Substitutions in a minibinder designed against Stentor coeruleus eIF4E

Target, eukaryotic translation initiation factor 4E (eIF4E) from Stentor coeruleus: MEHELENSWTLYVTKQRTVQGFEKNKKEWEDRLTKIHTFGTVESFWSVHNNLRSPSEMTNDRGDYYLFKDMILPEWEDELNVGGGSLILNFDPFKADEVWSKIQLSLIGNFYPEFARYICGVELAIRKNRFKIAIWISDVDVEIARKLANEVKAAVEVLSLEFRKHTTGDKIEFSIK

Starting minibinder, 63 residues: VSEAISALFERQLAILEETNERLGGRNPALARLIAEVRANPDEYKTLDGLLELQKASREFARQ

Backbone model:
């Protein structure tokens, strides 16, 4: 008997383009988005998670990984329809594997039930010698986002978090340490 | 503890036990870990605990 998760989730990957390959429009980006697995049970999550490489094993790759609730694409049009943003985690690069694993576990395990309906997914961006981990959330009051950020910080070992709206991406709405 | 956290824990523990059986019980560190986890489940039904079990599962699977 399989044990259902609170939500179904889909893992996506994109590859970074070479210096010659520029994204010309949203459709070209969507065409590079590859669905790896969709899972909604504890058993299927562990089957996927235990066989994936960690961020540190992928440092020579360039790409983005997205663990998103099923039916939510990791793209701005879904997020922009609700006016969402990102909680960006700032962490010791040597802890990237731990942070990535803890975030995924905390989301699929429903560790933030008061905020669950606002959580869209989590992004891991792998660049040469750099990692970005960001939780994407739907349009909410900034104070709700701050409360979630505090719960995430308490659950995961990170240096700080900052929140940015996708539509005004160069403005930090808040930062917590 | 949510139902999902408990189910994640039980499944991860089952994976460790399947690995131990595949190795014929010949890995004392794995056997000790399983015994400790069964004796202290609440310590492992946390984010840190689940991460520890996942890391162990990957490490022992390589043997």
């Amino acid at each position: 008997m399989e044990h259902e998760l609170e939500n179904s989730w889909t893992l996506y990957v994109t590859k970074q383009r070479t210096v010659q390959g520029f994204e010309k429009n949203k459709k070209e980006w969507e065409d590079r988005l590859t669905k790896i697995h969709t899972f909604g049970t504890v058993e299927s999550f562990w089957s996927v998670h235990n066989n994936l490489r960690s961020p540190s094993e992928m440092t020579n790759d360039r790409g983005d990984y997205y663990l998103f609730k099923d039916m939510i694409l990791p793209e701005w049009e879904d997020e922009l329809n609700v006016g969402g943003g990102s909680l960006i985690l700032n962490f010791d690069p040597f802890k990237a594997d731990e942070v990535w694993s803890k975030i995924q576990l905390s989301l699929i395990g429903n560790f933030y039930p008061e905020f669950a309906r606002y959580i869209c997914g989590v992004e891991l961006a792998i660049r040469k010698n750099r990692f970005k981990i960001a939780i994407w959330i739907s349009d909410v009051d900034v104070e709700i986002a701050r409360k979630l950020a505090n719960e995430v910080k308490a659950a995961v070992e990170v240096l700080s978090l900052e929140f940015r709206k996708h539509t005004t991406g160069d403005k930090i709405e808040f930062s917590i340490k | 503890v949510s139902e999902a956290i408990s189910a994640l824990f039980e499944r991860q523990l089952a994976i460790l036990e399947e690995t131990n059986e595949r190795l014929g019980g010949r890995n004392p560190a794995l056997a000790r870990l399983i015994a400790e986890v069964r004796a202290n489940p609440d310590e492992y039904k946390t984010l840190d605990g689940l991460l520890e079990l996942q890391k162990a599962s990957r490490e022992f699977a390589r043997q």

The site was largely helical. One target segment presented Val42, Glu43, Trp46, His49 and Asn50, with Leu52 and Glu57 beyond them, and another presented Glu98, Lys102, Leu105, Gly109 and the adjoining loop residue Phe111. The binder engaged this surface through helices 1 and 3. All structures and binding outcomes described here were computed, not measured. Each mutant was made from, and compared with, the best design up to that point, termed the parent sequence.

Mutant 1. L8D replaced a helix 1 leucine that lay against target Val42 and Trp46 and made a backbone hydrogen bond with Trp46. Introducing it was predicted to weaken binding greatly, and it was discarded. No reliable binding geometry emerged. Aspartate probably paid a heavy price for shedding water beside nonpolar groups that could not offset its charge.

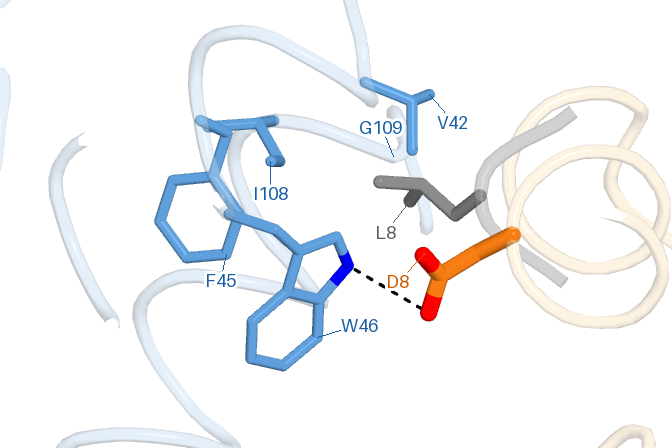
L8D near target Val42, Phe45 and Trp46, with the old side chain gray, the new one orange and target residues blue. The close-ups each come from a single predicted structure, whose polar contacts are dashed; a bond that most other predictions lack is treated as absent in the text.

Mutant 2. L47H altered a helix 3 leucine nestled among target Lys102, Leu105, Ser106, Phe111 and Ala155. The substitution was a predicted loss for binding and was not kept. The binder could not be placed with confidence, suggesting that a flat, polar imidazole suited this mostly hydrophobic patch less well than leucine.

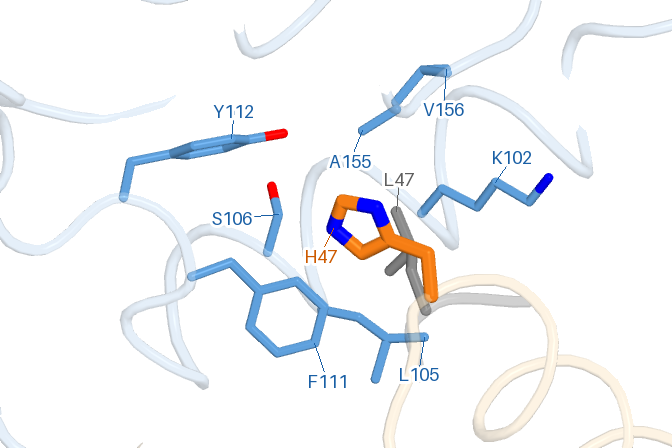
L47H with target Lys102, Leu105, Phe111 and Ala155.

Mutant 3. I15E changed a helix 1 isoleucine that rested on target Trp46. For predicted binding it was neutral, and the parent sequence was retained. Glu15 made no persistent target contact, and binder Leu47 lost its contact with target Lys102. Position 15 probably lay near enough to the rim for a charge to escape into solvent.

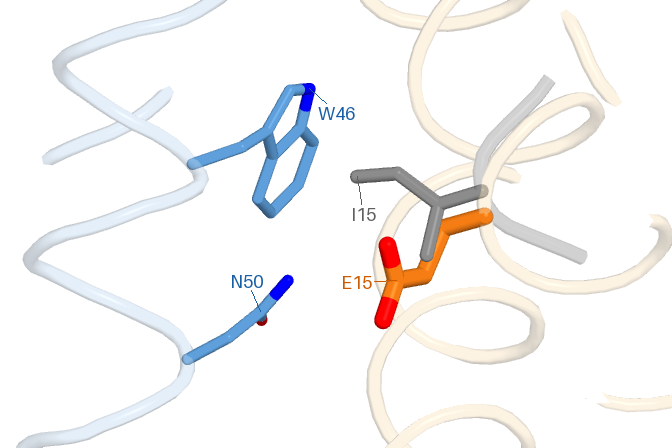
I15E beside target Trp46 and Asn50.

Mutant 4. S57R enlarged a helix 3 serine that only grazed target Asn50. The binder bearing it underperformed the parent sequence in the predictions and was set aside. Its placement on the target was uncertain, so the cause could only be inferred: there may have been too little room for a long, charged side chain.

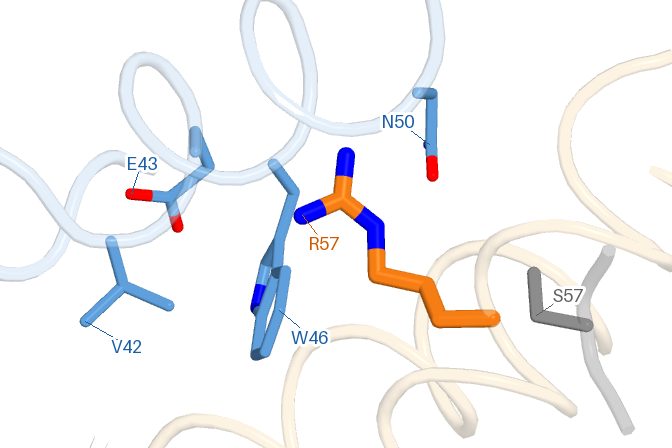
S57R near target Glu43, Trp46 and Asn50.

Mutant 5. R62I removed an arginine at the end of helix 3 that formed a salt bridge with target Glu57. The variant was predicted to bind about as before and was not adopted. Ile62 had no lasting target contact, while binder Gln54 gained a hydrogen bond to target His49. The salt bridge may have been worth little, as is common for exposed ion pairs, or the new bond may have compensated.

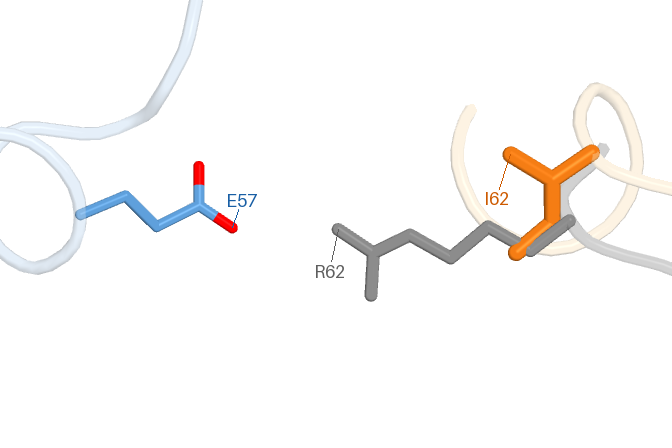
R62I opposite target Glu57.

Mutant 6. L47T and R58H were combined in helix 3. Leu47 had filled the patch around target Leu105 and Phe111, and Arg58 had bonded to the backbone of target Leu52 and paired with Glu57. With both in the sequence, predicted affinity was lower, and neither was kept. No dependable model of the complex resulted. Reduced hydrophobic packing at 47, shorter reach at 58, or both could have been responsible.

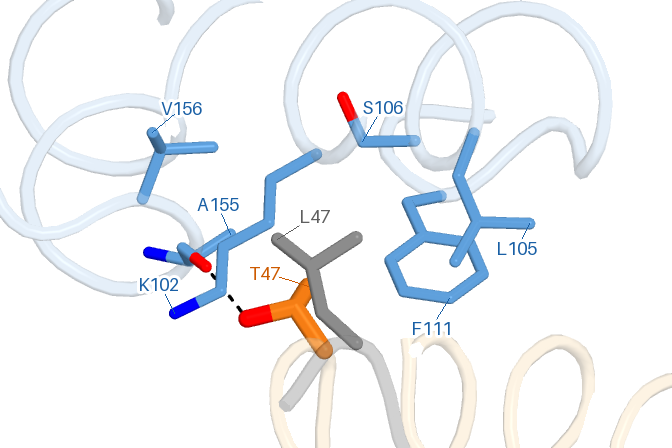
L47T with target Lys102, Leu105, Phe111 and Ala155.

Mutant 7. Q54S shortened a helix 3 glutamine that contacted target Trp46 and His49. Introducing it improved predicted binding, and this mutant became the parent sequence. Binder Ser54 still touched Trp46 but no longer His49. In the new parent, binder Arg58 also bonded to the backbone of target His49 and lay against Asn50, so the smaller residue may have let helix 3 settle more closely.

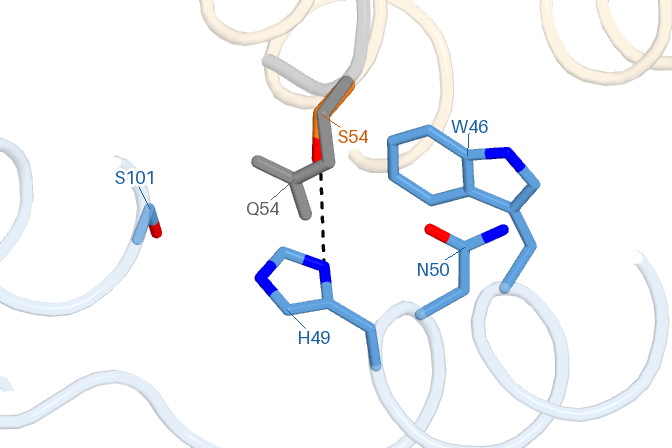
Q54S beside target Trp46, His49 and Asn50.

Mutant 8. S54A and R58E were made together. Binder Ser54 had touched target Trp46, while Arg58 had bonded to the backbone of target His49 and Leu52, contacted Asn50 and paired with Glu57. The pair was a predicted loss for binding and was dropped. The bound arrangement was poorly defined. Glutamate cannot donate hydrogen bonds to backbone carbonyls and would repel Glu57, although loss of the serine hydroxyl could also have contributed.

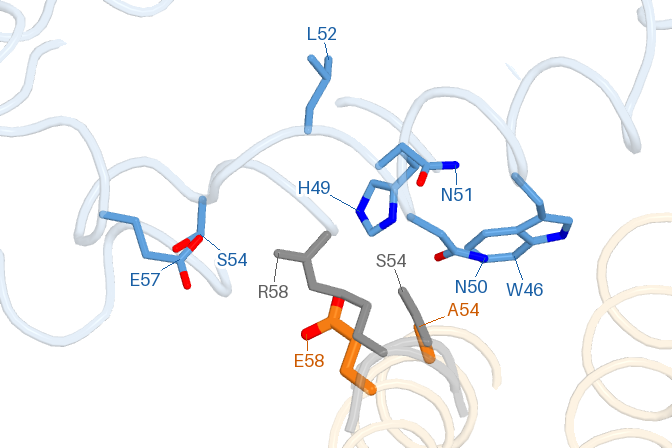
R58E and S54A with target Trp46, His49, Asn50, Leu52 and Glu57.

Mutant 9. L51V trimmed a helix 3 leucine that lay against target Glu98 and Lys102. For predicted binding it was strongly beneficial, and it was carried forward. Val51 contacted target Ser101 and Lys102 instead. A shorter side chain may have eased crowding against this polar stretch of helix, but so modest a shift in contacts did not explain the size of the effect.

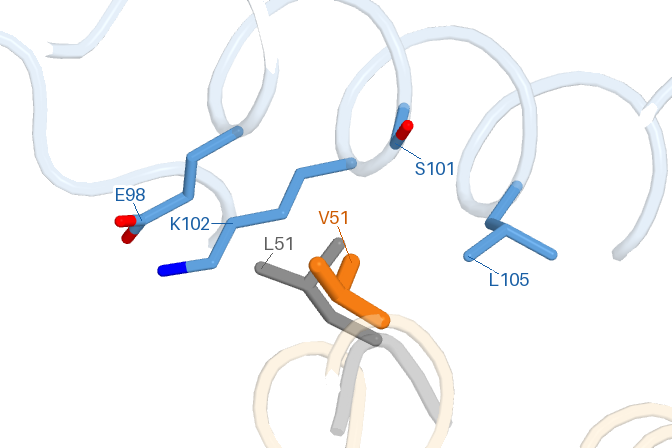
L51V with target Glu98, Ser101, Lys102 and Leu105.

Mutant 10. I5M and R11V were paired in helix 1, where Ile5 had touched target Phe111 and Arg11 had lain across target Val42, Glu43 and Trp46. The binder bearing them outperformed the parent sequence in the predictions and replaced it. Met5 stayed on Phe111, Val11 kept the arginine's partners and added target His3, and binder Leu47 lost contact with target Ser106. Arg11 had formed no salt bridge with Glu43, so a compact nonpolar residue may have served better, although the two substitutions were not separated.

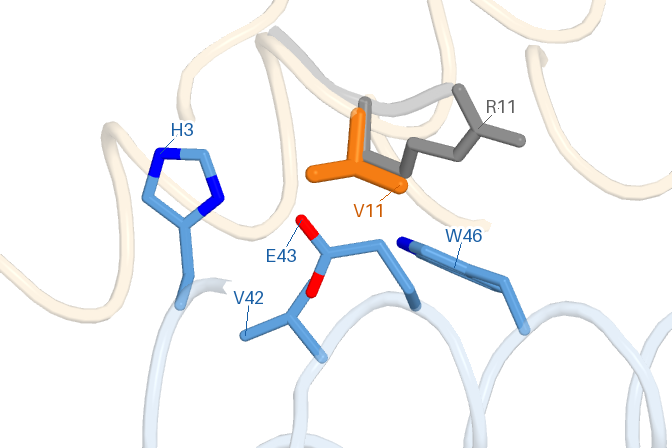
R11V with target His3, Val42, Glu43 and Trp46.

Mutant 11. V11R and R58V were introduced together. Val11 had contacted target His3, Val42, Glu43 and Trp46, and Arg58 had touched target Asn50 and bonded to the backbone of His49 and Leu52. The variant was predicted to bind far more loosely and was rejected. Arg11 lost His3, and Val58 retained only the Asn50 contact, while binder Leu8 gained target Phe45. Arginine at 11 had been tolerated in earlier parents, which made the missing backbone bonds a plausible major cause, though not an isolated one.

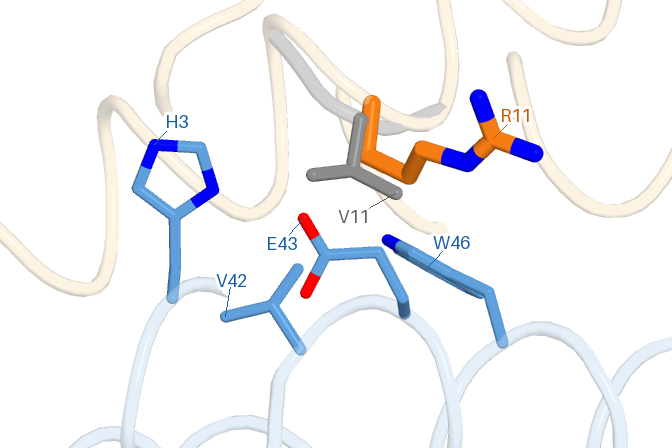
V11R with target His3, Val42, Glu43 and Trp46.

Mutant 12. A4E replaced an alanine near the start of helix 1 that touched target Gly109. With it in the sequence, predicted affinity was essentially unchanged, and the parent sequence stood. Glu4 contacted target Gly109 and Asn110, binder Ser2 bonded to the Gly109 backbone, and binder Leu8 reached target Phe45 and Ile108. These additions brought no evident benefit, perhaps because partial burial of the carboxylate offset them.

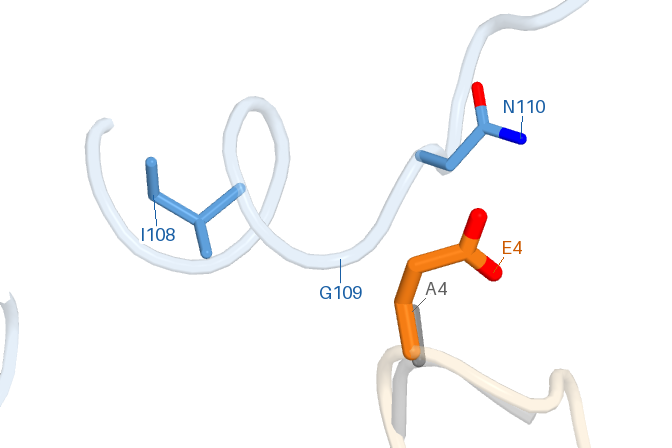
A4E beside target Ile108, Gly109 and Asn110.

Mutant 13. A4E was combined with R58K, changing the alanine on target Gly109 and the arginine that touched target Asn50 and bonded to the backbone of His49 and Leu52. Introducing both left predicted binding about the same, and neither was kept. The helix 1 contacts of mutant 12 recurred. Lys58 retained Asn50 and the Leu52 bond but lost the His49 bond. Since A4E alone was neutral, another long, positive hydrogen-bond donor appeared sufficient at 58.

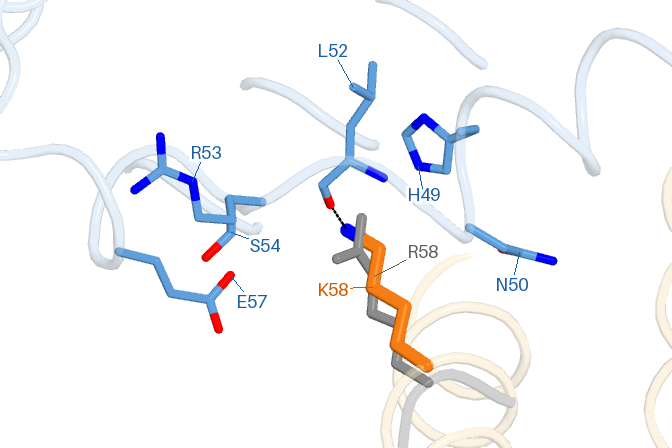
R58K with target His49, Asn50, Leu52 and Glu57.

Mutant 14. V11Y put an aromatic ring in place of the valine that contacted target His3, Val42, Glu43 and Trp46. It was a predicted loss for binding and was discarded. Tyr11 touched only Glu43 and Trp46. The ring was probably too bulky to sit against His3 and Val42. Arginine, also large, had likewise missed His3.

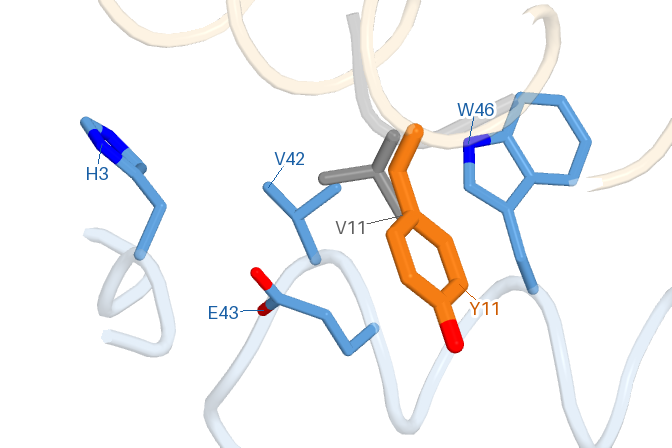
V11Y with target His3, Val42, Glu43 and Trp46.

Mutant 15. T46S altered a binder loop threonine just before helix 3 that had no consistent target contact. For predicted binding it was neutral, and it was not retained. Ser46 also stayed clear of the target, and the conserved hydroxyl presumably preserved any local structural role.

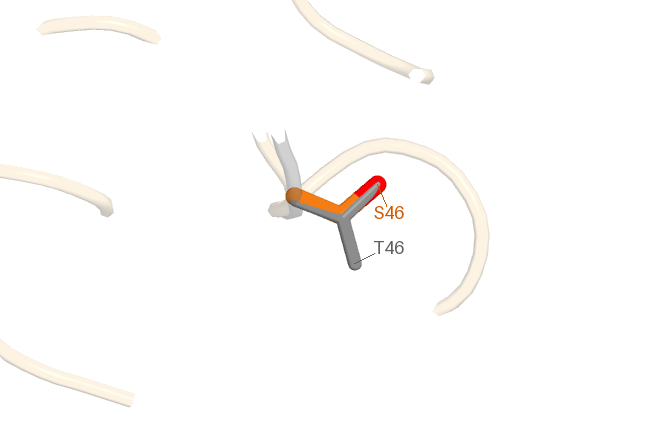
T46S, with no target residue close enough to be drawn.

Mutant 16. S2T added a methyl group near the binder's amino terminus, where the serine made no stable target contact. The binder bearing it was predicted to perform like the parent sequence, which was kept. Thr2 did not engage the target either, consistent with a conservative change outside the interface.

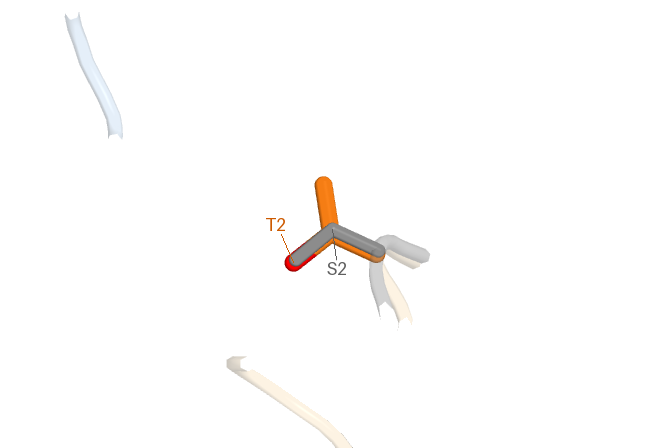
S2T, with no target residue within drawing range.

Mutant 17. A4E was paired with Q12A in helix 1. Ala4 had touched target Gly109, and Gln12 had rested on target Trp46 and hydrogen-bonded to Asn50. The variant was predicted to bind much as before and was not adopted. The added contacts of mutant 12 reappeared, although Glu4 now also approached the like-charged target Glu6. Ala12 still touched Trp46 but lost the Asn50 bond, which therefore seemed dispensable, at least alongside A4E.

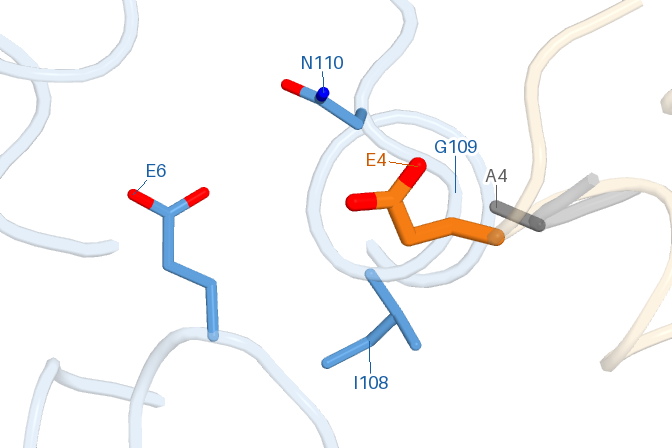
A4E near target Glu6, Gly109 and Asn110.

Mutant 18. K55E reversed the charge of a helix 3 lysine with no regular target contact. With it in the sequence, predicted affinity was about the same, and the parent sequence was retained. Glu55 also remained unengaged, probably facing solvent, where either charge could be accommodated.

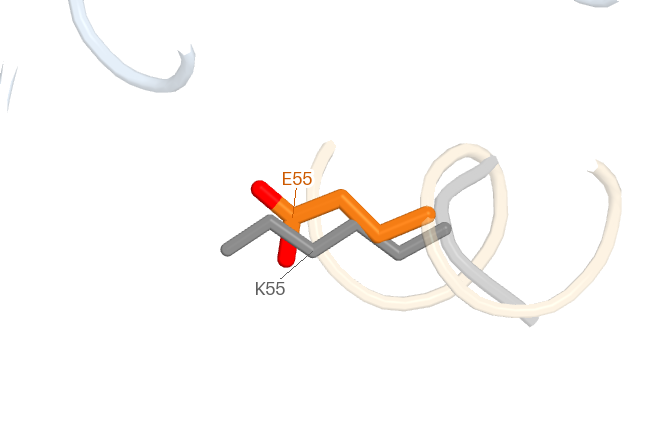
K55E, with no target residue near enough to be shown.

The best design overall was mutant 10, which carried I5M, R11V, L51V and Q54S. Its interface was modelled with confidence, and it was predicted to bind far better than the starting design.

Final sequence: VSEAMSALFEVQLAILEETNERLGGRNPALARLIAEVRANPDEYKTLDGLVELSKASREFARQ

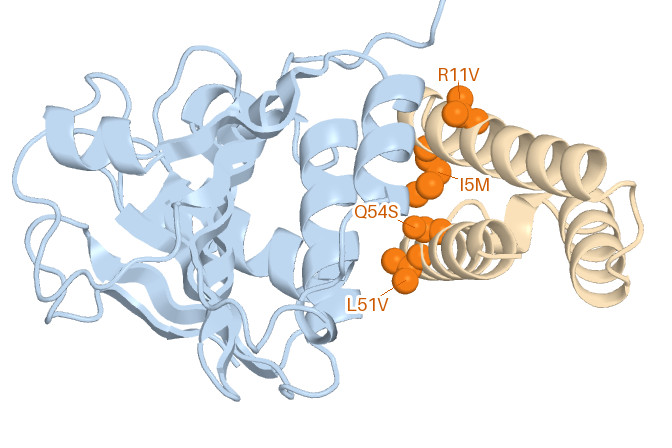
The final complex, with the target pale blue, the binder pale orange and the side chains that differ from the start as orange spheres.

Taken together, the predictions favored two hydrophobic anchors: binder Leu8 against target Val42, Trp46 and Leu105, and binder Leu47 against target Lys102, Leu105, Phe111 and Ala155. Target Trp46 was the hub, contacted in the final model by binder positions 8, 11, 12, 15, 50 and 54. Around it, the predictions favored compact side chains, with serine over glutamine at 54, where it also bonded to target Asn50, and valine over tyrosine at 11. Valine was strongly favored over leucine at 51, although it was not among the final model's target contacts. Methionine at 5 lay on target Phe111, but its separate value was unknown.

At binder position 58, the predictions favored arginine or lysine, long donors able to reach the target backbone at Leu52. Every mutant with histidine, glutamate or valine there fared worse, though each carried a second substitution. Binder positions 2, 4, 12, 15, 46, 55 and 62 tolerated the changes tried, and extra contacts around position 4 brought no predicted gain. The predictions argued against charged or polar residues at the two leucine anchors and against bulky side chains at binder positions 11 and 57.